# Refining an antibody against a putative phage-related protein

The target is a putative phage-related protein from *Erwinia billingiae*, possibly just one domain of it. The binder is an antibody Fv, numbered sequentially along each chain rather than by an antibody scheme.

Target: MVFNDLERYRTKKIVEQFVELHRPPVSIRSLVDITYAIAGQTVELIEIRPSLGNKYSFAKIVYVRTKDVWMVYRTDSRANWRPYDVARTLEAALRMIGTDARECFFG

Starting design: VH: DVQLVESGGGLVQPGGSRKLSCAASGFTSSKAEEHWVRQAPEKGLEWVAYINYGGDKKYYADTVKGRFTISRDNPKNTLFLQMTSLRSEDTAMYYCARDTLTILNYKDLQNVWGAGTTVTVSS VL: DIQLTQSPASLAVSLGQRVTISCRASESLSEEEGNAMQWYQQKPGQPPKLLIYAISLLASGVPARFSGSGSGTDFSLNIHPVEEDDIAMYFCQQAVNRTITFGGGTKLEIK

Heavy CDR-H3 lays Leu101, Ile103, Leu104 and Tyr106 across a largely nonpolar target patch that includes Pro24, Ile28, Leu31, Val32 and Phe106. Heavy Lys31 and Glu33 form salt bridges with target Glu47 and Arg49, respectively, while CDR-H2 and light CDR-L3 meet the target stretch from Ser51 to Asn54.

All structures and binding outcomes here are computer predictions, not measurements.

## Mutant 1

Problem: Suppose heavy Y53F, heavy I103T and light N97M were present. Would predicted binding be poorer?

Solution: Yes, poorer. Heavy Thr103 keeps the backbone hydrogen bond to target Glu47 but loses isoleucine's packing against that residue and target Phe106. The other two positions hardly touch the target, so a smaller, more polar side chain in this greasy patch is the likeliest cause.

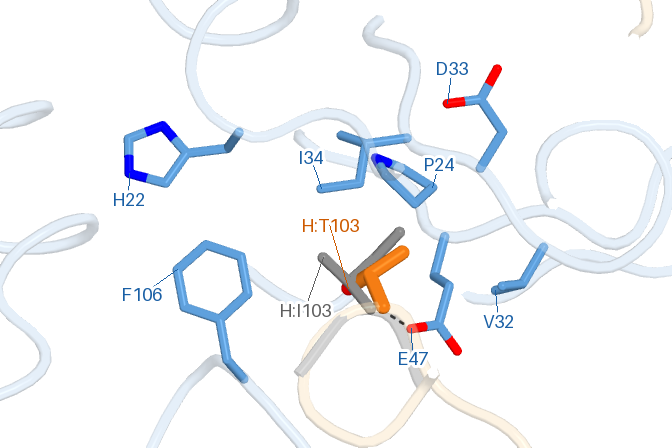
Heavy I103T near target Pro24, Ile34, Glu47 and Phe106, with the old side chain gray, the new one orange and target residues blue. Only one of the repeated predictions is pictured each time, with dashes for its possible hydrogen bonds; the text counts only contacts that most of the models share.

## Mutant 2

Problem: Do heavy E33Q, heavy Y59G and light A54Y compromise predicted binding?

Solution: Yes, they do. Neutral heavy Gln33 trades the salt bridge with target Arg49 for a hydrogen bond, and heavy Gly59 loses tyrosine's bond to the target Leu52 backbone. Light Tyr54 adds contacts with target Ser27, Ile28, Ser30 and Leu31, apparently without compensating.

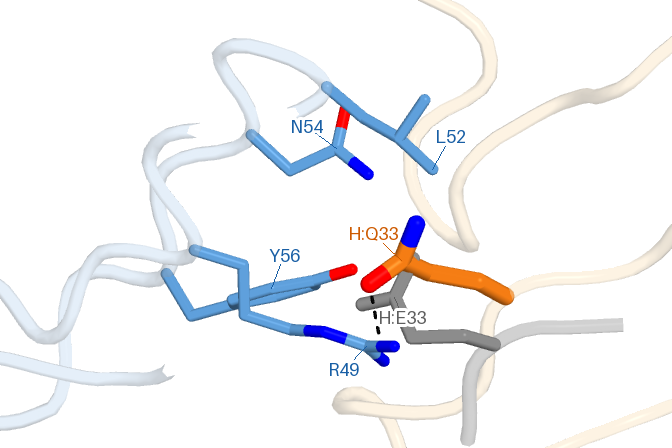
Heavy E33Q near target Arg49, Asn54 and Tyr56.

## Mutant 3

Problem: Is a mutant with heavy Y53N and light R98Y expected to keep, gain or lose binding?

Solution: It is likely to keep it. Heavy position 53 stays peripheral. Light Tyr98 still packs against target Leu52, now reaches Gly53, and retains the bond to Ser51, which joins two backbones and needs no particular side chain. The starting design remains the best so far.

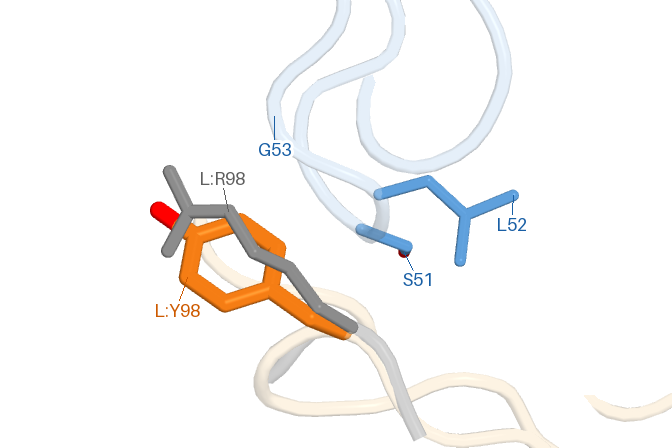
Light R98Y near target Ser51, Leu52 and Gly53.

## Mutant 4

Problem: How do heavy L104A and light L57Y change predicted affinity?

Solution: They probably raise it. Heavy Ala104 still touches target Phe106, suggesting that leucine's bulk is unnecessary, and light Tyr57 offers target Ile28 a broad ring in place of leucine. Elsewhere, light Glu31 gains contact with target Val26, while heavy Asn52 releases target Asn54. The contacts do not clearly explain the gain. Both changes are carried forward.

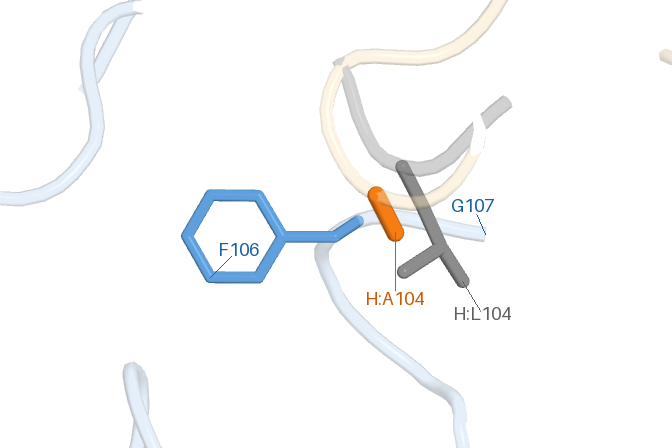
Heavy L104A near target Phe106 and Gly107.

## Mutant 5

Problem: Good or bad for predicted binding: heavy L101G with light E31D?

Solution: Very bad. The complex can no longer be modelled with confidence, so the new contacts are unknown. Heavy Leu101 covers target Leu31 and Val32, and light Glu31 touches target Val26. Glycine plausibly empties a nonpolar site and loosens CDR-H3, though the shorter aspartate may contribute.

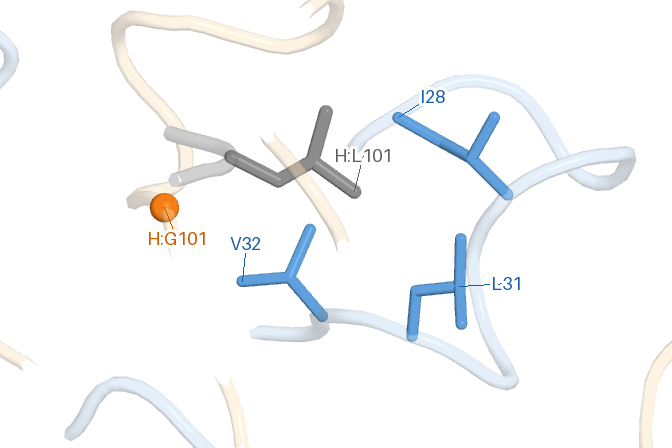
Heavy L101G near target Ile28, Leu31 and Val32.

## Mutant 6

Problem: Can light E31D and light Y53M be regarded as beneficial in the model?

Solution: No, they are detrimental. Light Asp31, one carbon shorter, falls away from target Val26. At framework position 53, methionine only grazes target Ile28, where the tyrosine ring rested. Either loss could matter. The milder drop suggests that E31D alone does not account for mutant 5.

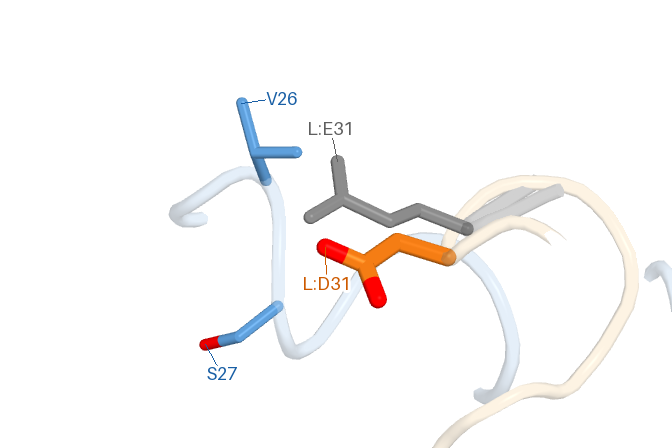
Light E31D near target Val26 and Ser27.

## Mutant 7

Problem: Suppose we make heavy E33L, heavy Y106M and light Q38F. Would predicted binding weaken?

Solution: Yes, it would. Heavy Leu33 cannot make glutamate's salt bridge to target Arg49 or its hydrogen bonds to Asn54 and Tyr56, although heavy Asp99 takes over the bridge. Heavy Met106 leaves target Pro24, Pro25 and Ile28 for Val32. These losses seem to outweigh the new packing of light Phe38 against target Leu31.

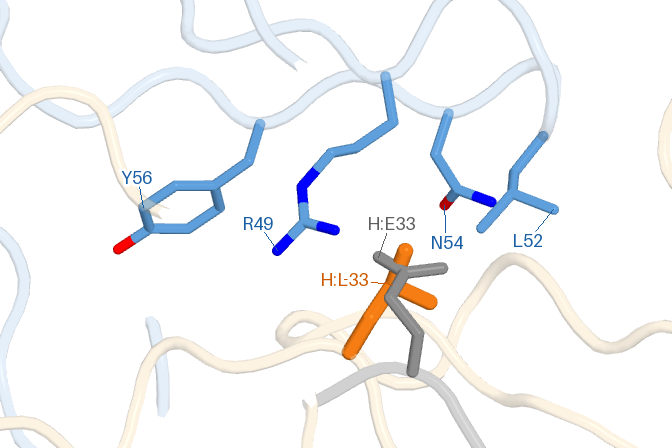
Heavy E33L near target Arg49, Leu52, Asn54 and Tyr56.

## Mutant 8

Problem: Do heavy Y53H and heavy Y59N compromise predicted binding relative to the best design so far?

Solution: No, they roughly match it and are not kept. Neither new residue holds a steady target contact. Heavy Tyr53 had little to lose, but heavy Tyr59 both packed against target Leu52 and bonded to its backbone. Those contacts appear dispensable, making Y59G a less likely culprit in mutant 2.

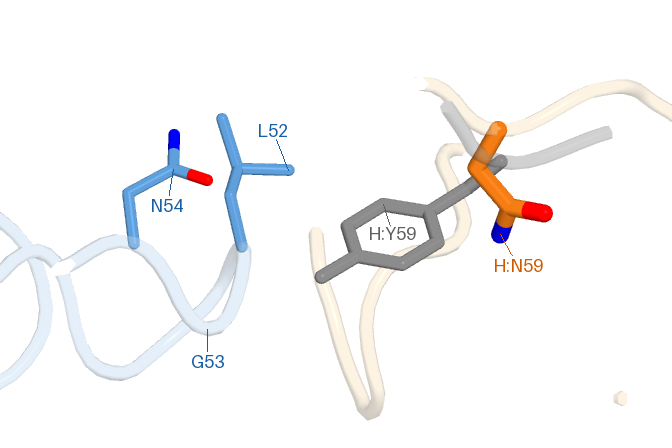
Heavy Y59N near target Leu52, Gly53 and Asn54.

## Mutant 9

Problem: Should we expect heavy Y59L with light A54P to keep, gain or lose binding?

Solution: It is likely to lose binding. Heavy Leu59 gives up contacts that mutant 8 manages without, so suspicion falls on light Pro54. It touches target Leu31 as well as Ile28, but its rigid ring may distort CDR-L2: neighboring light Tyr53 loses its hold on target Ile28.

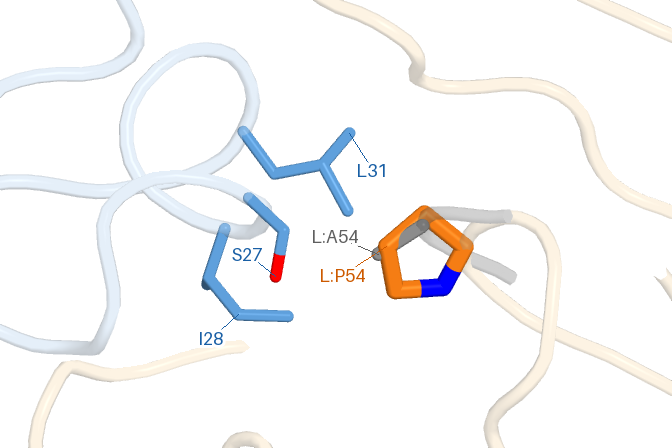
Light A54P near target Ser27, Ile28 and Leu31.

## Mutant 10

Problem: How do light E31D, N97A and R98L change predicted affinity?

Solution: They probably lower it. Light Leu98 preserves arginine's contacts with target Ser51 and Leu52, and light position 97 still only brushes Ser51. Light Asp31 again misses target Val26, a possible cause, though this change is never tested alone.

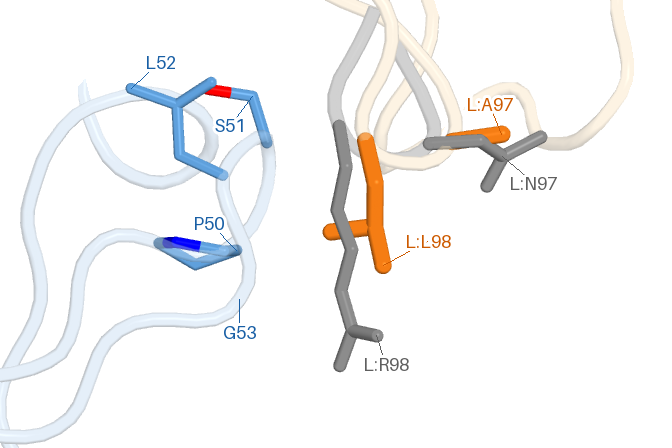
Light R98L and N97A near target Pro50, Ser51, Leu52 and Gly53.

## Mutant 11

Problem: Good or bad for predicted binding: heavy Y106G with light V96F?

Solution: Very bad. Heavy Gly106 loses all of tyrosine's packing against target Pro24, Pro25 and Ile28, while light position 96 stays marginal beside target Ser51. Aromatic rings stack well against prolines, so the missing ring is the probable cause, consistent with mutant 7.

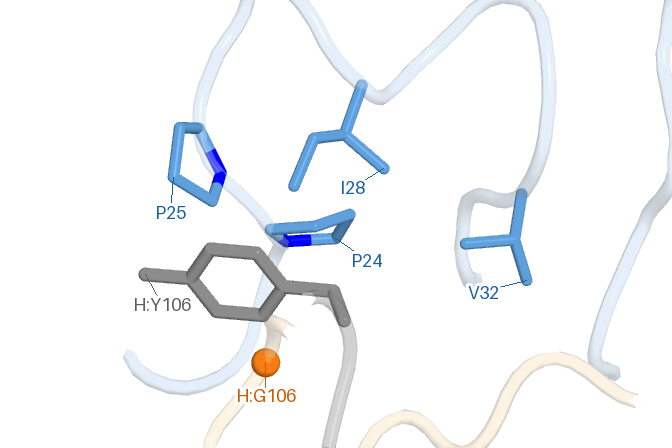
Heavy Y106G near target Pro24, Pro25, Ile28 and Val32.

## Mutant 12

Problem: Can heavy K57L, heavy T102R and light A95I be regarded as beneficial for predicted binding?

Solution: Yes, together they are. Heavy Leu57 packs against target Asn54 as lysine did. Where threonine made only glancing contact, heavy Arg102 bonds to the target Gly107 backbone, despite the like charge of nearby target Arg49. Light Ile95 exchanges a backbone hydrogen bond to target Ser51 for packing against Ser51 and Leu52. Longer reach and added nonpolar contact may both help. All three changes are carried forward.

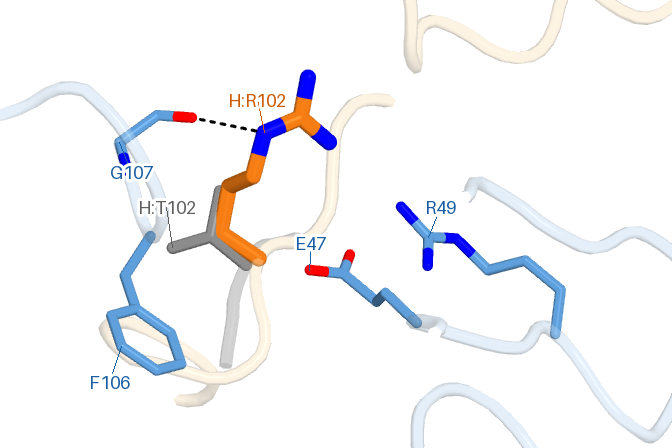
Heavy T102R near target Glu47, Arg49, Phe106 and Gly107.

## Mutant 13

Problem: Suppose heavy R102K and light Q38L were present. Would predicted binding be poorer?

Solution: No, about as good as before. Heavy Lys102 touches target Gly107 without arginine's hydrogen bond, so that bond seems inessential. Light Leu38 loses only a faint contact with target Leu31. Neither change is kept.

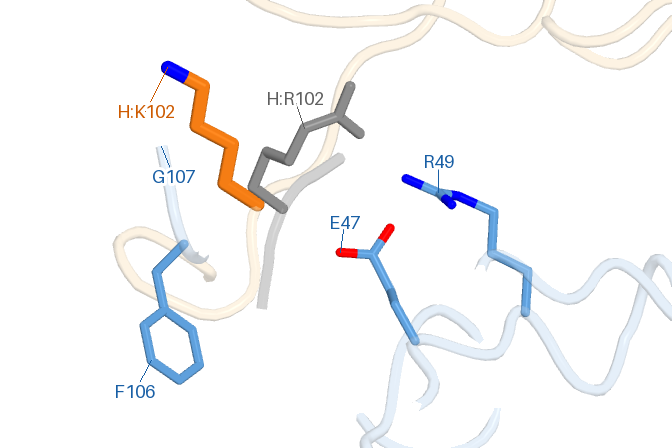
Heavy R102K near target Glu47, Arg49 and Gly107.

## Mutant 14

Problem: Do heavy K31R and heavy Y50R compromise predicted binding?

Solution: No, they improve it, and both are kept. Heavy Lys31 has by now lost its salt bridge to target Glu47. Arginine restores it while still packing against target Tyr56. Heavy Arg50 keeps tyrosine's contacts with target Leu52 and Asn54 and adds a bond to the Leu52 backbone. Arginine's reach and multiple hydrogen-bond donors plausibly help at both sites. Target Arg49 also switches partners, from heavy Glu33 to heavy Asp99.

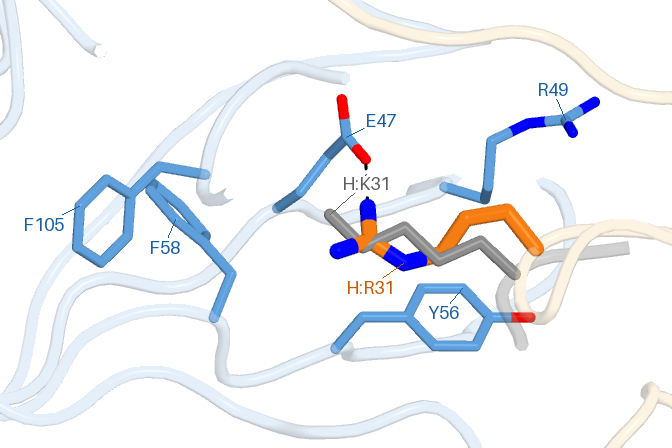
Heavy K31R near target Glu47, Arg49 and Tyr56.

## What this target wants

Mutant 14 is the best design overall, with a confidently modelled interface and far better predicted binding than the start. It carries heavy K31R, Y50R, K57L, T102R and L104A, plus light L57Y and A95I.

Final design: VH: DVQLVESGGGLVQPGGSRKLSCAASGFTSSRAEEHWVRQAPEKGLEWVARINYGGDLKYYADTVKGRFTISRDNPKNTLFLQMTSLRSEDTAMYYCARDTLRIANYKDLQNVWGAGTTVTVSS VL: DIQLTQSPASLAVSLGQRVTISCRASESLSEEEGNAMQWYQQKPGQPPKLLIYAISYLASGVPARFSGSGSGTDFSLNIHPVEEDDIAMYFCQQIVNRTITFGGGTKLEIK

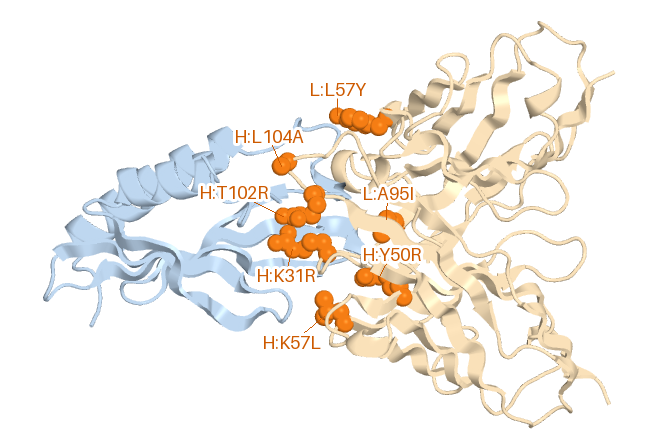
The final complex, with the target pale blue, the binder pale orange and side chains that differ from the start as orange spheres.

Because changes come in groups, each position's role is inferred. The predictions favor a nonpolar CDR-H3 core: heavy Leu101 on target Leu31 and Val32, heavy Ile103 between target Pro24, Ile34 and Phe106, and aromatic heavy Tyr106 on target Pro24 and Pro25. Alanine suffices at heavy 104. Light Tyr53 and Tyr57 cover target Ile28, and light Ile95 covers target Leu52.

Around that core, they favor matched charges and hydrogen bonds. Heavy Arg31 and Arg102 pair with target Glu47, heavy Asp99 pairs with target Arg49, and heavy Glu33 and Arg50 bond to target Asn54. Heavy 53, heavy 59 and light 98 tolerate some substitutions.

Above all, the predictions argue against glycine at heavy 101 or 106. They also disfavor the mutants that shrink heavy Ile103, neutralize heavy Glu33, shorten light Glu31, replace the light Tyr53 ring or put proline at light 54.